User: Here are the sequences of a target, a thioredoxin-like fold protein from Phaeodactylibacter, and a nanobody designed against it.

Target: MNKILVLGLGNSRHRQLFRQLEDVVRELDLTAPIEQVMDVETILASGVSSIPAIIVNGKVFFDGKTNPTRAELRRLFLSVLASPSEH

Starting nanobody: EVQLVESGGGLVQAGESLRLSCAASGSDGPLELDGWYRQPPGKQREGVAAIDIGDNAGYAESVKGRFAISKANAKNTVYLQMNSLRPEDTAVYYCKVQIRGVDYWGQGTQVTVSS

Computed backbone of the complex, before any changes:
Amino acid sequence: MNKILVLGLGNSRHRQLFRQLEDVVRELDLTAPIEQVMDVETILASGVSSIPAIIVNGKVFFDGKTNPTRAELRRLFLSVLASPSEH
Amino acid sequence: EVQLVESGGGLVQAGESLRLSCAASGSDGPLELDGWYRQPPGKQREGVAAIDIGDNAGYAESVKGRFAISKANAKNTVYLQMNSLRPEDTAVYYCKVQIRGVDYWGQGTQVTVSS
Repeated sequence: MNKILVLGLGNSRHRQLFRQLEDVVRELDLTAPIEQVMDVETILASGVSSIPAIIVNGKVFFDGKTNPTRAELRRLFLSVLASPSEH
Repeated sequence: EVQLVESGGGLVQAGESLRLSCAASGSDGPLELDGWYRQPPGKQREGVAAIDIGDNAGYAESVKGRFAISKANAKNTVYLQMNSLRPEDTAVYYCKVQIRGVDYWGQGTQVTVSS
């Protein structure tokens, strides 16, 4: 099961990103738990270079200066669902 | 080679202030996700404060309202202003800076707060 972490320190960008992510997961009818991480210890150890950030299954998926668009988030989750079969 | 020089620690009385500095040399930045950890005597290391490339700052609950993190990008330096110090703030303080995705850690500076 995919696990999605949203890292941030509670500013408006962080809250907006979290809400967008919740909306996209709901619209795609995905069962992917989304967890907010605001703990300074965890954020500092995460390997992200900017916040807010998205980590999926332990890998940094987004840590850019501006929030992704809804379309970019949708592509992100469709990419995860379309994970390649064994190679 | 990136090197970190921490300074500003020492022995103070409760209620006083200290300012920690962590200067990065050997690279021309920019500083990305930076912060301070501390390790109290006999306890596990804990995160204290973080600041990102956009100057968004966050704090552990135990230090909110008393500590302030900041940075001077021109000097590649991160600061921790520690006000209203308490005996429980006694710890070795470590800075962390991130440059081009790589984390660098300071060697630690002792802060001791006596009553």

How does the nanobody sit?

Model: Numbering each chain sequentially, binder L33 in CDR1 lies against target I43, L44 and V48. Framework Y37 meets target E41 and L44, and E32 meets target S49. In CDR2, A50 contacts target L44, D52 contacts target I51, and N56 hydrogen-bonds to target N11. In CDR3, K96 and Q98 hydrogen-bond to the backbone of target L44 and V48, respectively. All structures and outcomes here are computed, and none is measured.

User: Would L33S+A50E be a gain or a loss for binding?

Model: A large predicted loss, with no reliable pose. Binder L33 and A50 both touch target L44. A small polar serine and a charged glutamate probably suit that hydrophobic surface poorly, though their effects can't be separated.

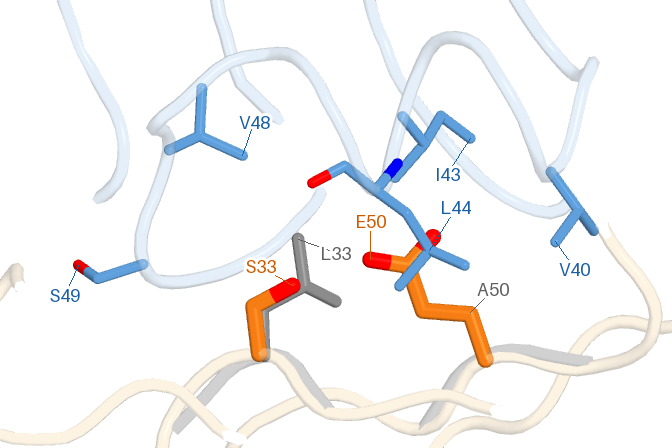
L33S+A50E overlaid on the parent pose near target I43, L44 and V48, with old side chains gray, new ones orange and target residues blue. Throughout, dashed lines are the polar contacts of just the one model drawn; the text counts only contacts that most of the models share.

User: Is I53F worth pursuing?

Model: Not for binding, which is predicted to be about unchanged. Binder I53 in CDR2 grazes target S49 and S50, while phenylalanine grazes target K65 instead. Trading one marginal contact for another seems to add little.

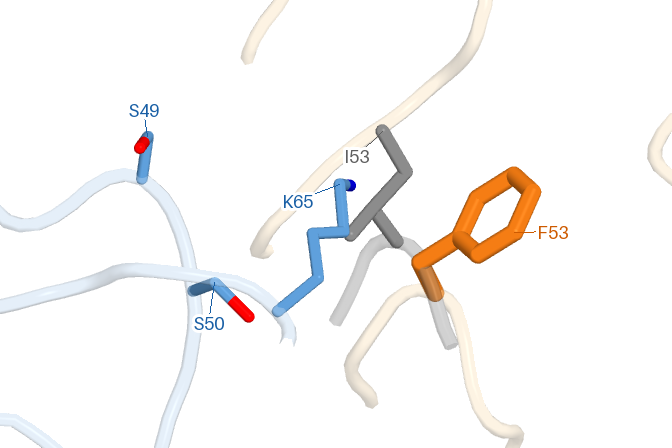
I53F with target S49, S50 and K65.

User: Does E32T+A50G give the target a stronger partner than the parent sequence?

Model: No, a weaker one is predicted, and its placement is uncertain. Threonine shortens the side chain lying on target S49, and glycine removes the methyl touching target L44. Either could cost packing.

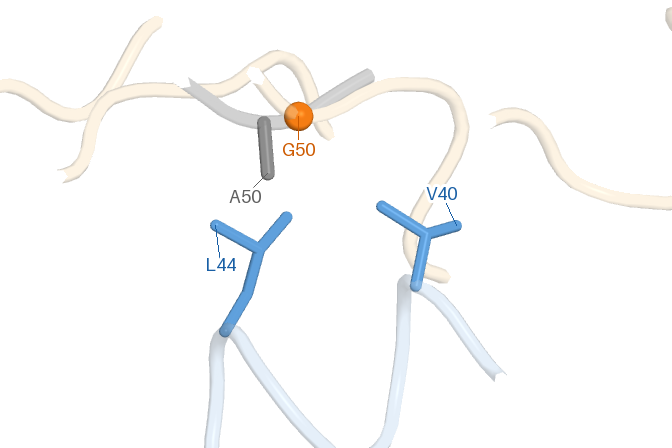
A50G with target V40 and L44.

User: Evaluate G58Y against the parent sequence.

Model: It probably underperforms, with no dependable binding mode predicted. Binder G58 in CDR2 skims target L9 and V40, where there may be too little room for an aromatic ring.

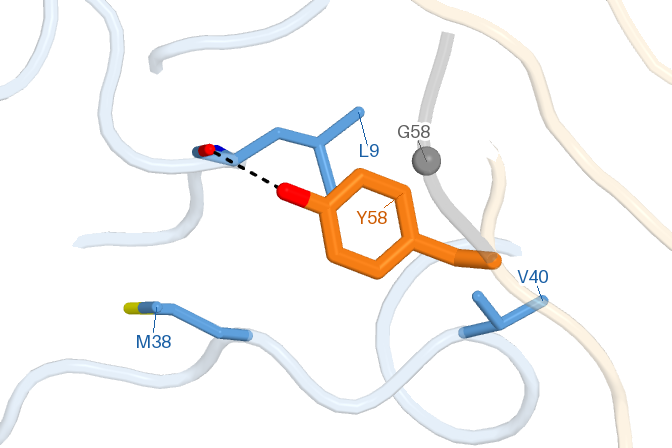
G58Y with target L9, M38 and V40.

User: If L33N+D52E were the only difference, would binding remain the same?

Model: No, it is expected to decrease, and the pose becomes unclear. Asparagine brings a polar amide to the hydrophobic patch under binder L33, while glutamate lengthens the acid beside target I51. Either might be responsible.

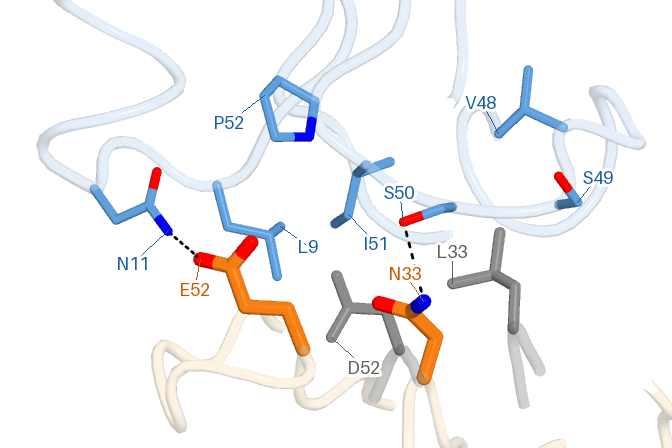
L33N+D52E with target V48, S49, S50 and I51.

User: Would K96F+Q98E be a gain or a loss?

Model: A predicted loss, without a settled pose. Binder K96 and Q98 hydrogen-bond to the target's backbone. Neither phenylalanine nor charged glutamate has a side-chain donor, so both bonds may be forfeited.

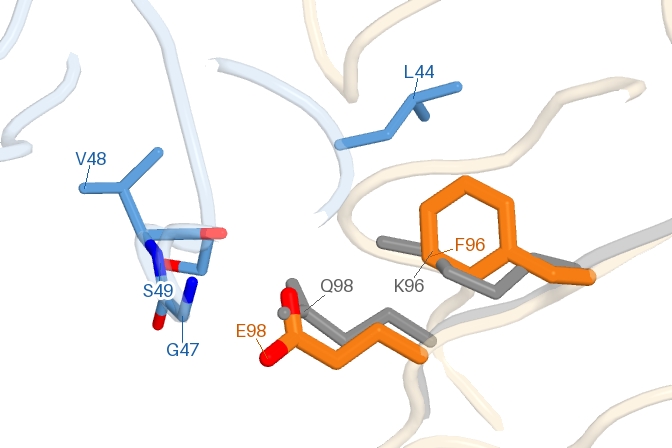
K96F+Q98E overlaid on the parent pose near target L44, G47, V48 and S49.

User: Is K96F alone worth pursuing?

Model: No, it is predicted to bind worse, again with an uncertain pose. This substitution is therefore enough to hurt, plausibly because the ring cannot replace lysine's bond to the backbone of target L44.

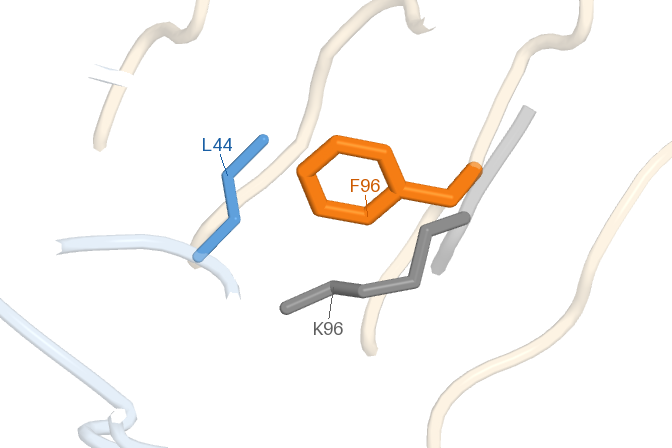
K96F with target L44.

User: Does D34F make a stronger partner?

Model: No, a weaker one in the prediction, which cannot place it reliably. Binder D34 in CDR1 only brushes target L44, so the contacts explain little. A bulky ring might disturb the binder's own loop.

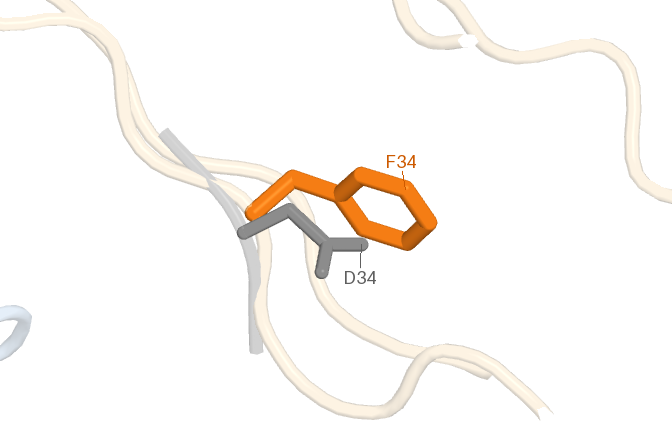
D34F overlaid on the parent pose, with no target residue close enough to draw.

User: How does D52M compare with the parent sequence?

Model: It probably underperforms, and no clear pose is predicted. Binder D52 rests on target I51, near the polar S49 and S50. Methionine might seem a match for isoleucine, but a short polar group may fit this loop better.

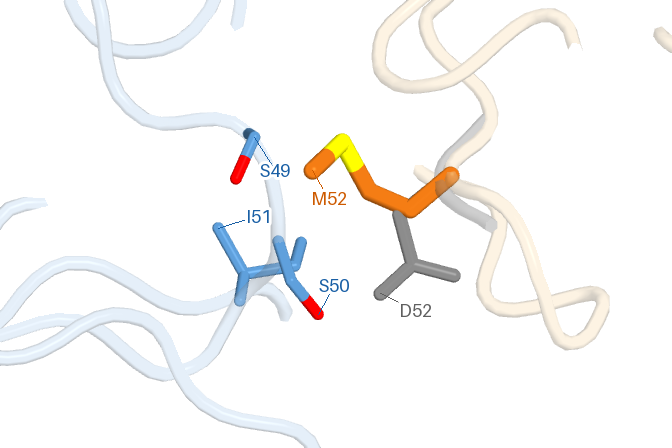
D52M overlaid on the parent pose near target S49, S50 and I51.

User: With only I53Y+K96A changed, would binding stay the same?

Model: No, predicted binding falls and the docking is unresolved. Binder I53 has only faint contacts, whereas alanine removes K96's bond to target L44. That makes K96A the likelier cause, though it isn't isolated.

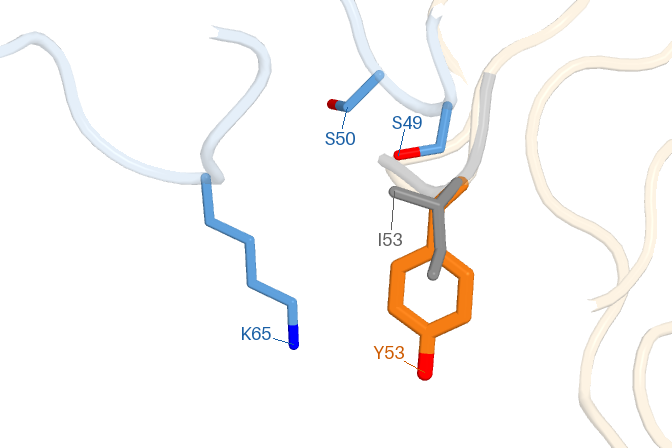
I53Y overlaid on the parent pose near target S49, S50 and K65.

User: Would D34V be a gain or a loss?

Model: Neither, by prediction. Valine brushes target L44 just as aspartate does. Given the phenylalanine result, size may matter more than charge at binder position 34.

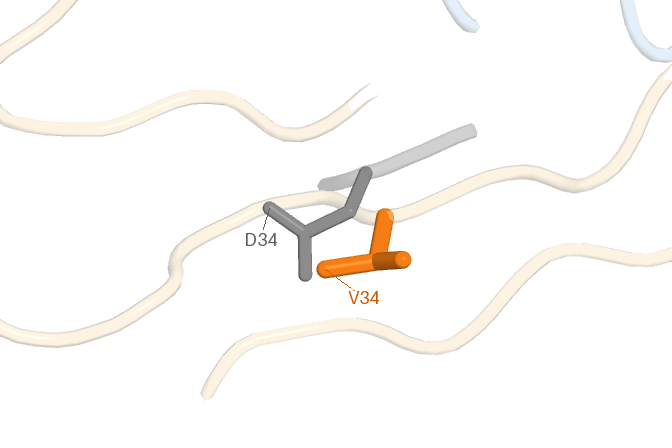
D34V, with no target residue close enough to draw.

User: Is G35N+G58R worth pursuing?

Model: No, it is predicted to bind far worse, with no trustworthy pose. Binder G35 in CDR1 lies close to target L44, and G58 to target L9 and V40. Both substitutions may crowd polar groups against hydrophobic surface.

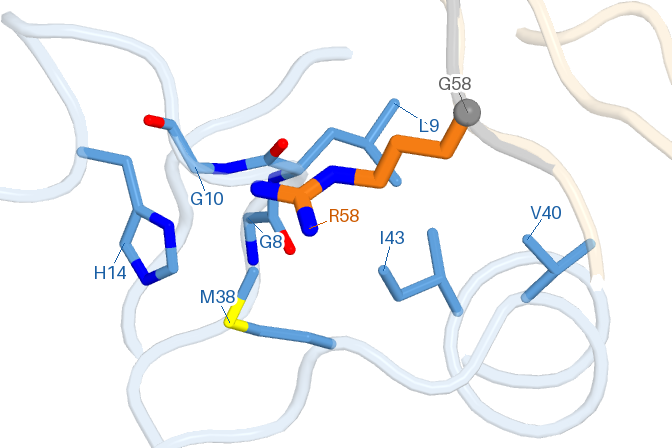
G58R overlaid on the parent pose near target L9, M38, V40 and I43.

User: Does L33N alone make a stronger partner?

Model: No, a weaker one is predicted, with its position in doubt. Asparagine is close to leucine in size, which suggests that target I43, L44 and V48 need a nonpolar partner at binder position 33.

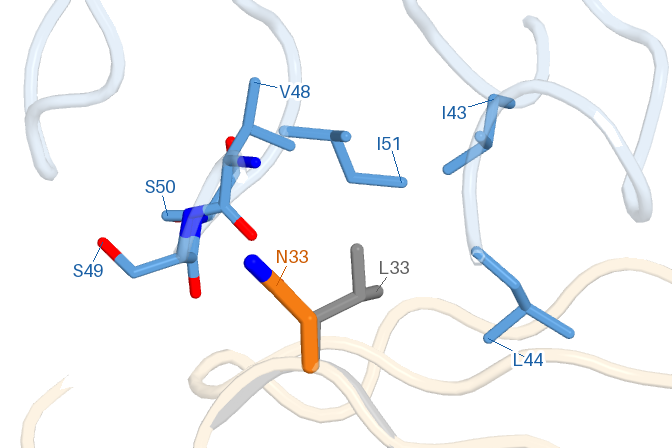
L33N overlaid on the parent pose near target I43, L44 and V48.

User: Evaluate G35N by itself.

Model: It probably underperforms, and the modelled pose is unreliable. Glycine may let the binder approach target L44 more closely than asparagine allows. The drop is smaller than for G35N+G58R, suggesting that arginine adds its own penalty.

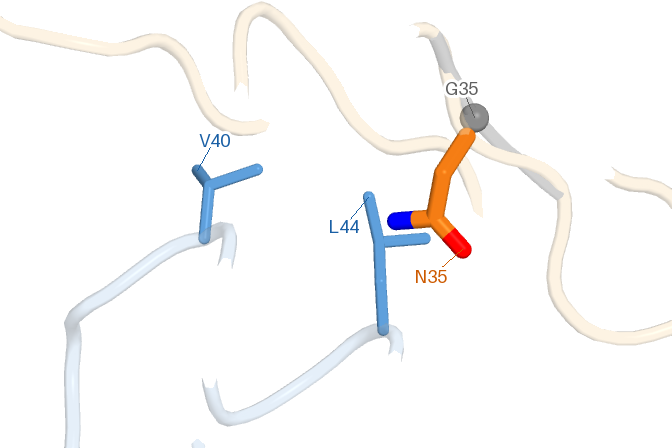
G35N overlaid on the parent pose near target V40 and L44.

User: If K96V were the only difference, would binding hold steady?

Model: No, it is expected to decrease, with no firm pose. Like phenylalanine and alanine, valine cannot make lysine's bond to the backbone of target L44. All these designs fare worse, pointing to a need for a long donor.

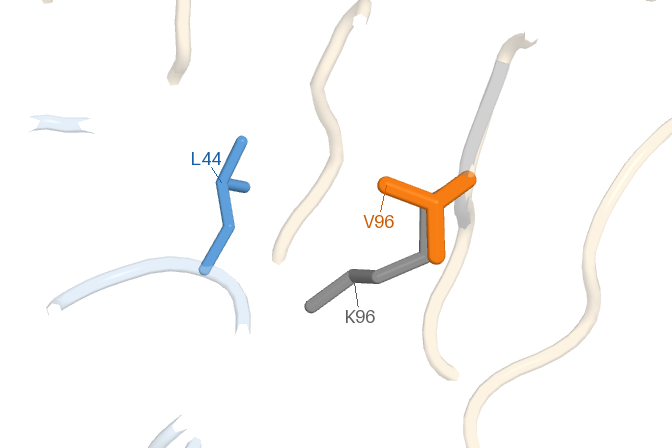
K96V overlaid on the parent pose near target L44.

User: Would G101R be a gain or a loss?

Model: A predicted gain. Binder G101 in CDR3 has no consistent target contact, while arginine lies against target S49 and forms a salt bridge with target D63. Its length and positive charge appear to extend the interface. This design becomes the parent sequence.

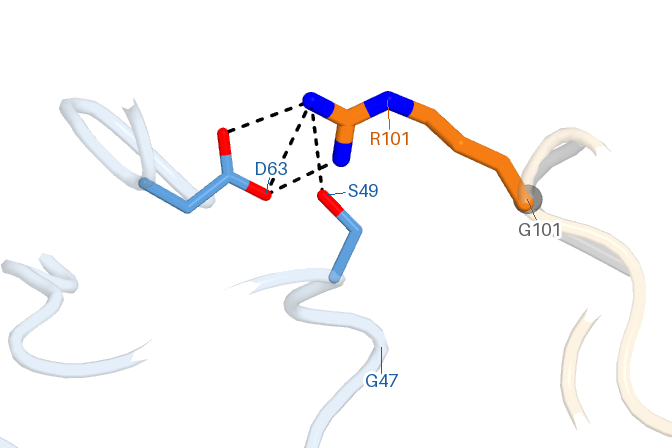
G101R with target G47, S49 and D63.

User: Is Y59I worth adding to it?

Model: Not for binding, where the prediction is about the same. Tyrosine and isoleucine at this CDR2 position both just graze target V40, so the substitution is left behind.

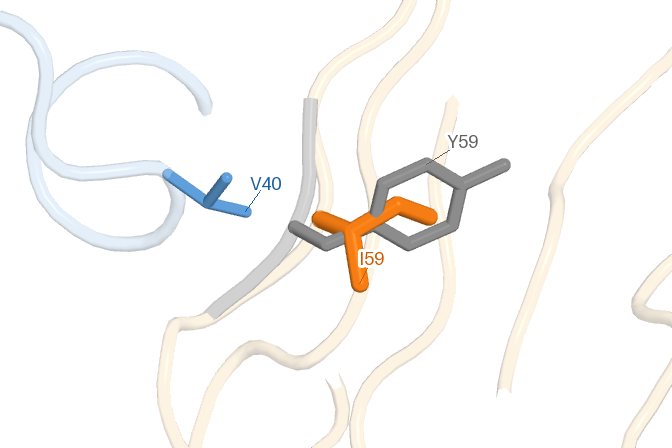
Y59I with target V40.

User: Does A50L give the target a stronger partner?

Model: Yes, a stronger one is predicted. Alanine packs only against target L44, while leucine also reaches V40 and I43, apparently filling hydrophobic space. Binder I53 gains a backbone-to-backbone hydrogen bond with target S49, although its packing on target K65 and that of binder D52 on target I51 are lost. A50L joins G101R in the parent sequence.

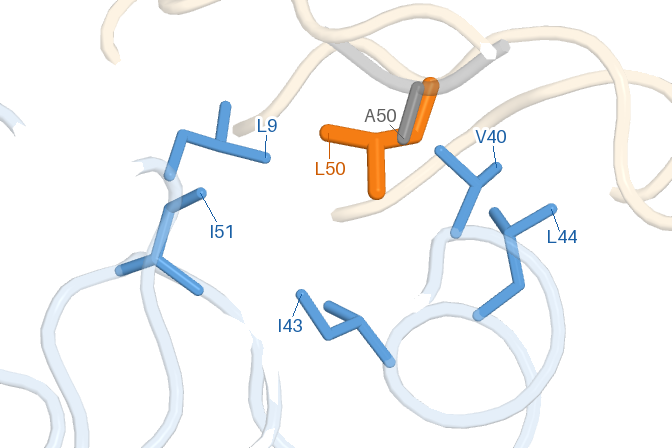
A50L with target V40, I43 and L44.

User: Evaluate L33M+Q98M against that parent sequence.

Model: It probably outperforms the parent in predicted binding. Binder M33 keeps leucine's contacts with target I43, L44, V48 and S49 and adds S50. Binder M98 gives up glutamine's hydrogen bond to target V48 but lies along target G47, V48 and S49. Flexible nonpolar chains may follow this loop well, though neither substitution can be credited alone. Both are kept.

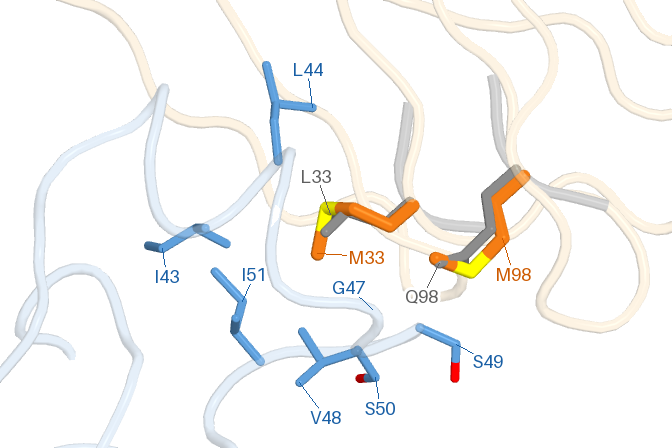
L33M+Q98M with target I43, L44, G47, V48, S49 and S50.

User: Which design is best overall?

Model: The one carrying L33M+A50L+Q98M+G101R, which is predicted to bind far better than the start, with a confidently modelled interface.

Its sequence is: EVQLVESGGGLVQAGESLRLSCAASGSDGPLEMDGWYRQPPGKQREGVALIDIGDNAGYAESVKGRFAISKANAKNTVYLQMNSLRPEDTAVYYCKVMIRRVDYWGQGTQVTVSS

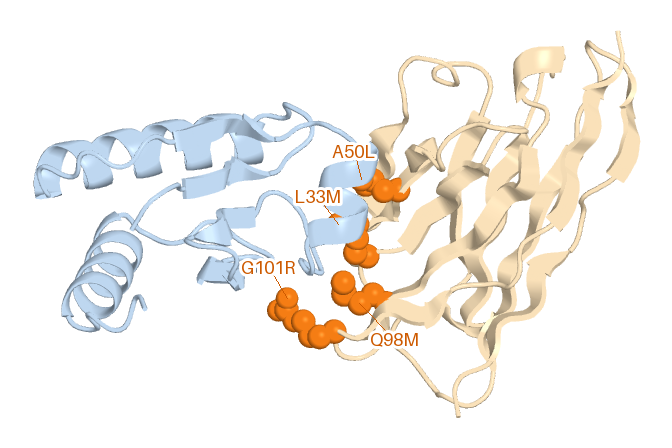
The whole final complex, with the target pale blue, the binder pale orange and side chains that differ from the start as orange spheres.

User: What does this target want from a binder?

Model: The predictions favor nonpolar cover for the target's helical V40, I43 and L44 and the neighboring V48. Binder M33 and L50 supply it, with Y37 on target L44 and M98 along target G47 to S49.

They also favor polar partners around that patch. Binder K96 bonds to the backbone of target L44, and R101 bonds to the backbone of target G47 while pairing with target D63. Binder D52 hydrogen-bonds to target S50 and the backbone of target I51, and the backbone of binder I53 pairs with that of target S49.

The predictions argue against polar residues at binder position 33, nonpolar replacements for K96 or D52, and a bulky ring at 34. They favor keeping glycine at 35 and 58. Designs that shrink or charge position 50 also fare worse, though each carries another substitution.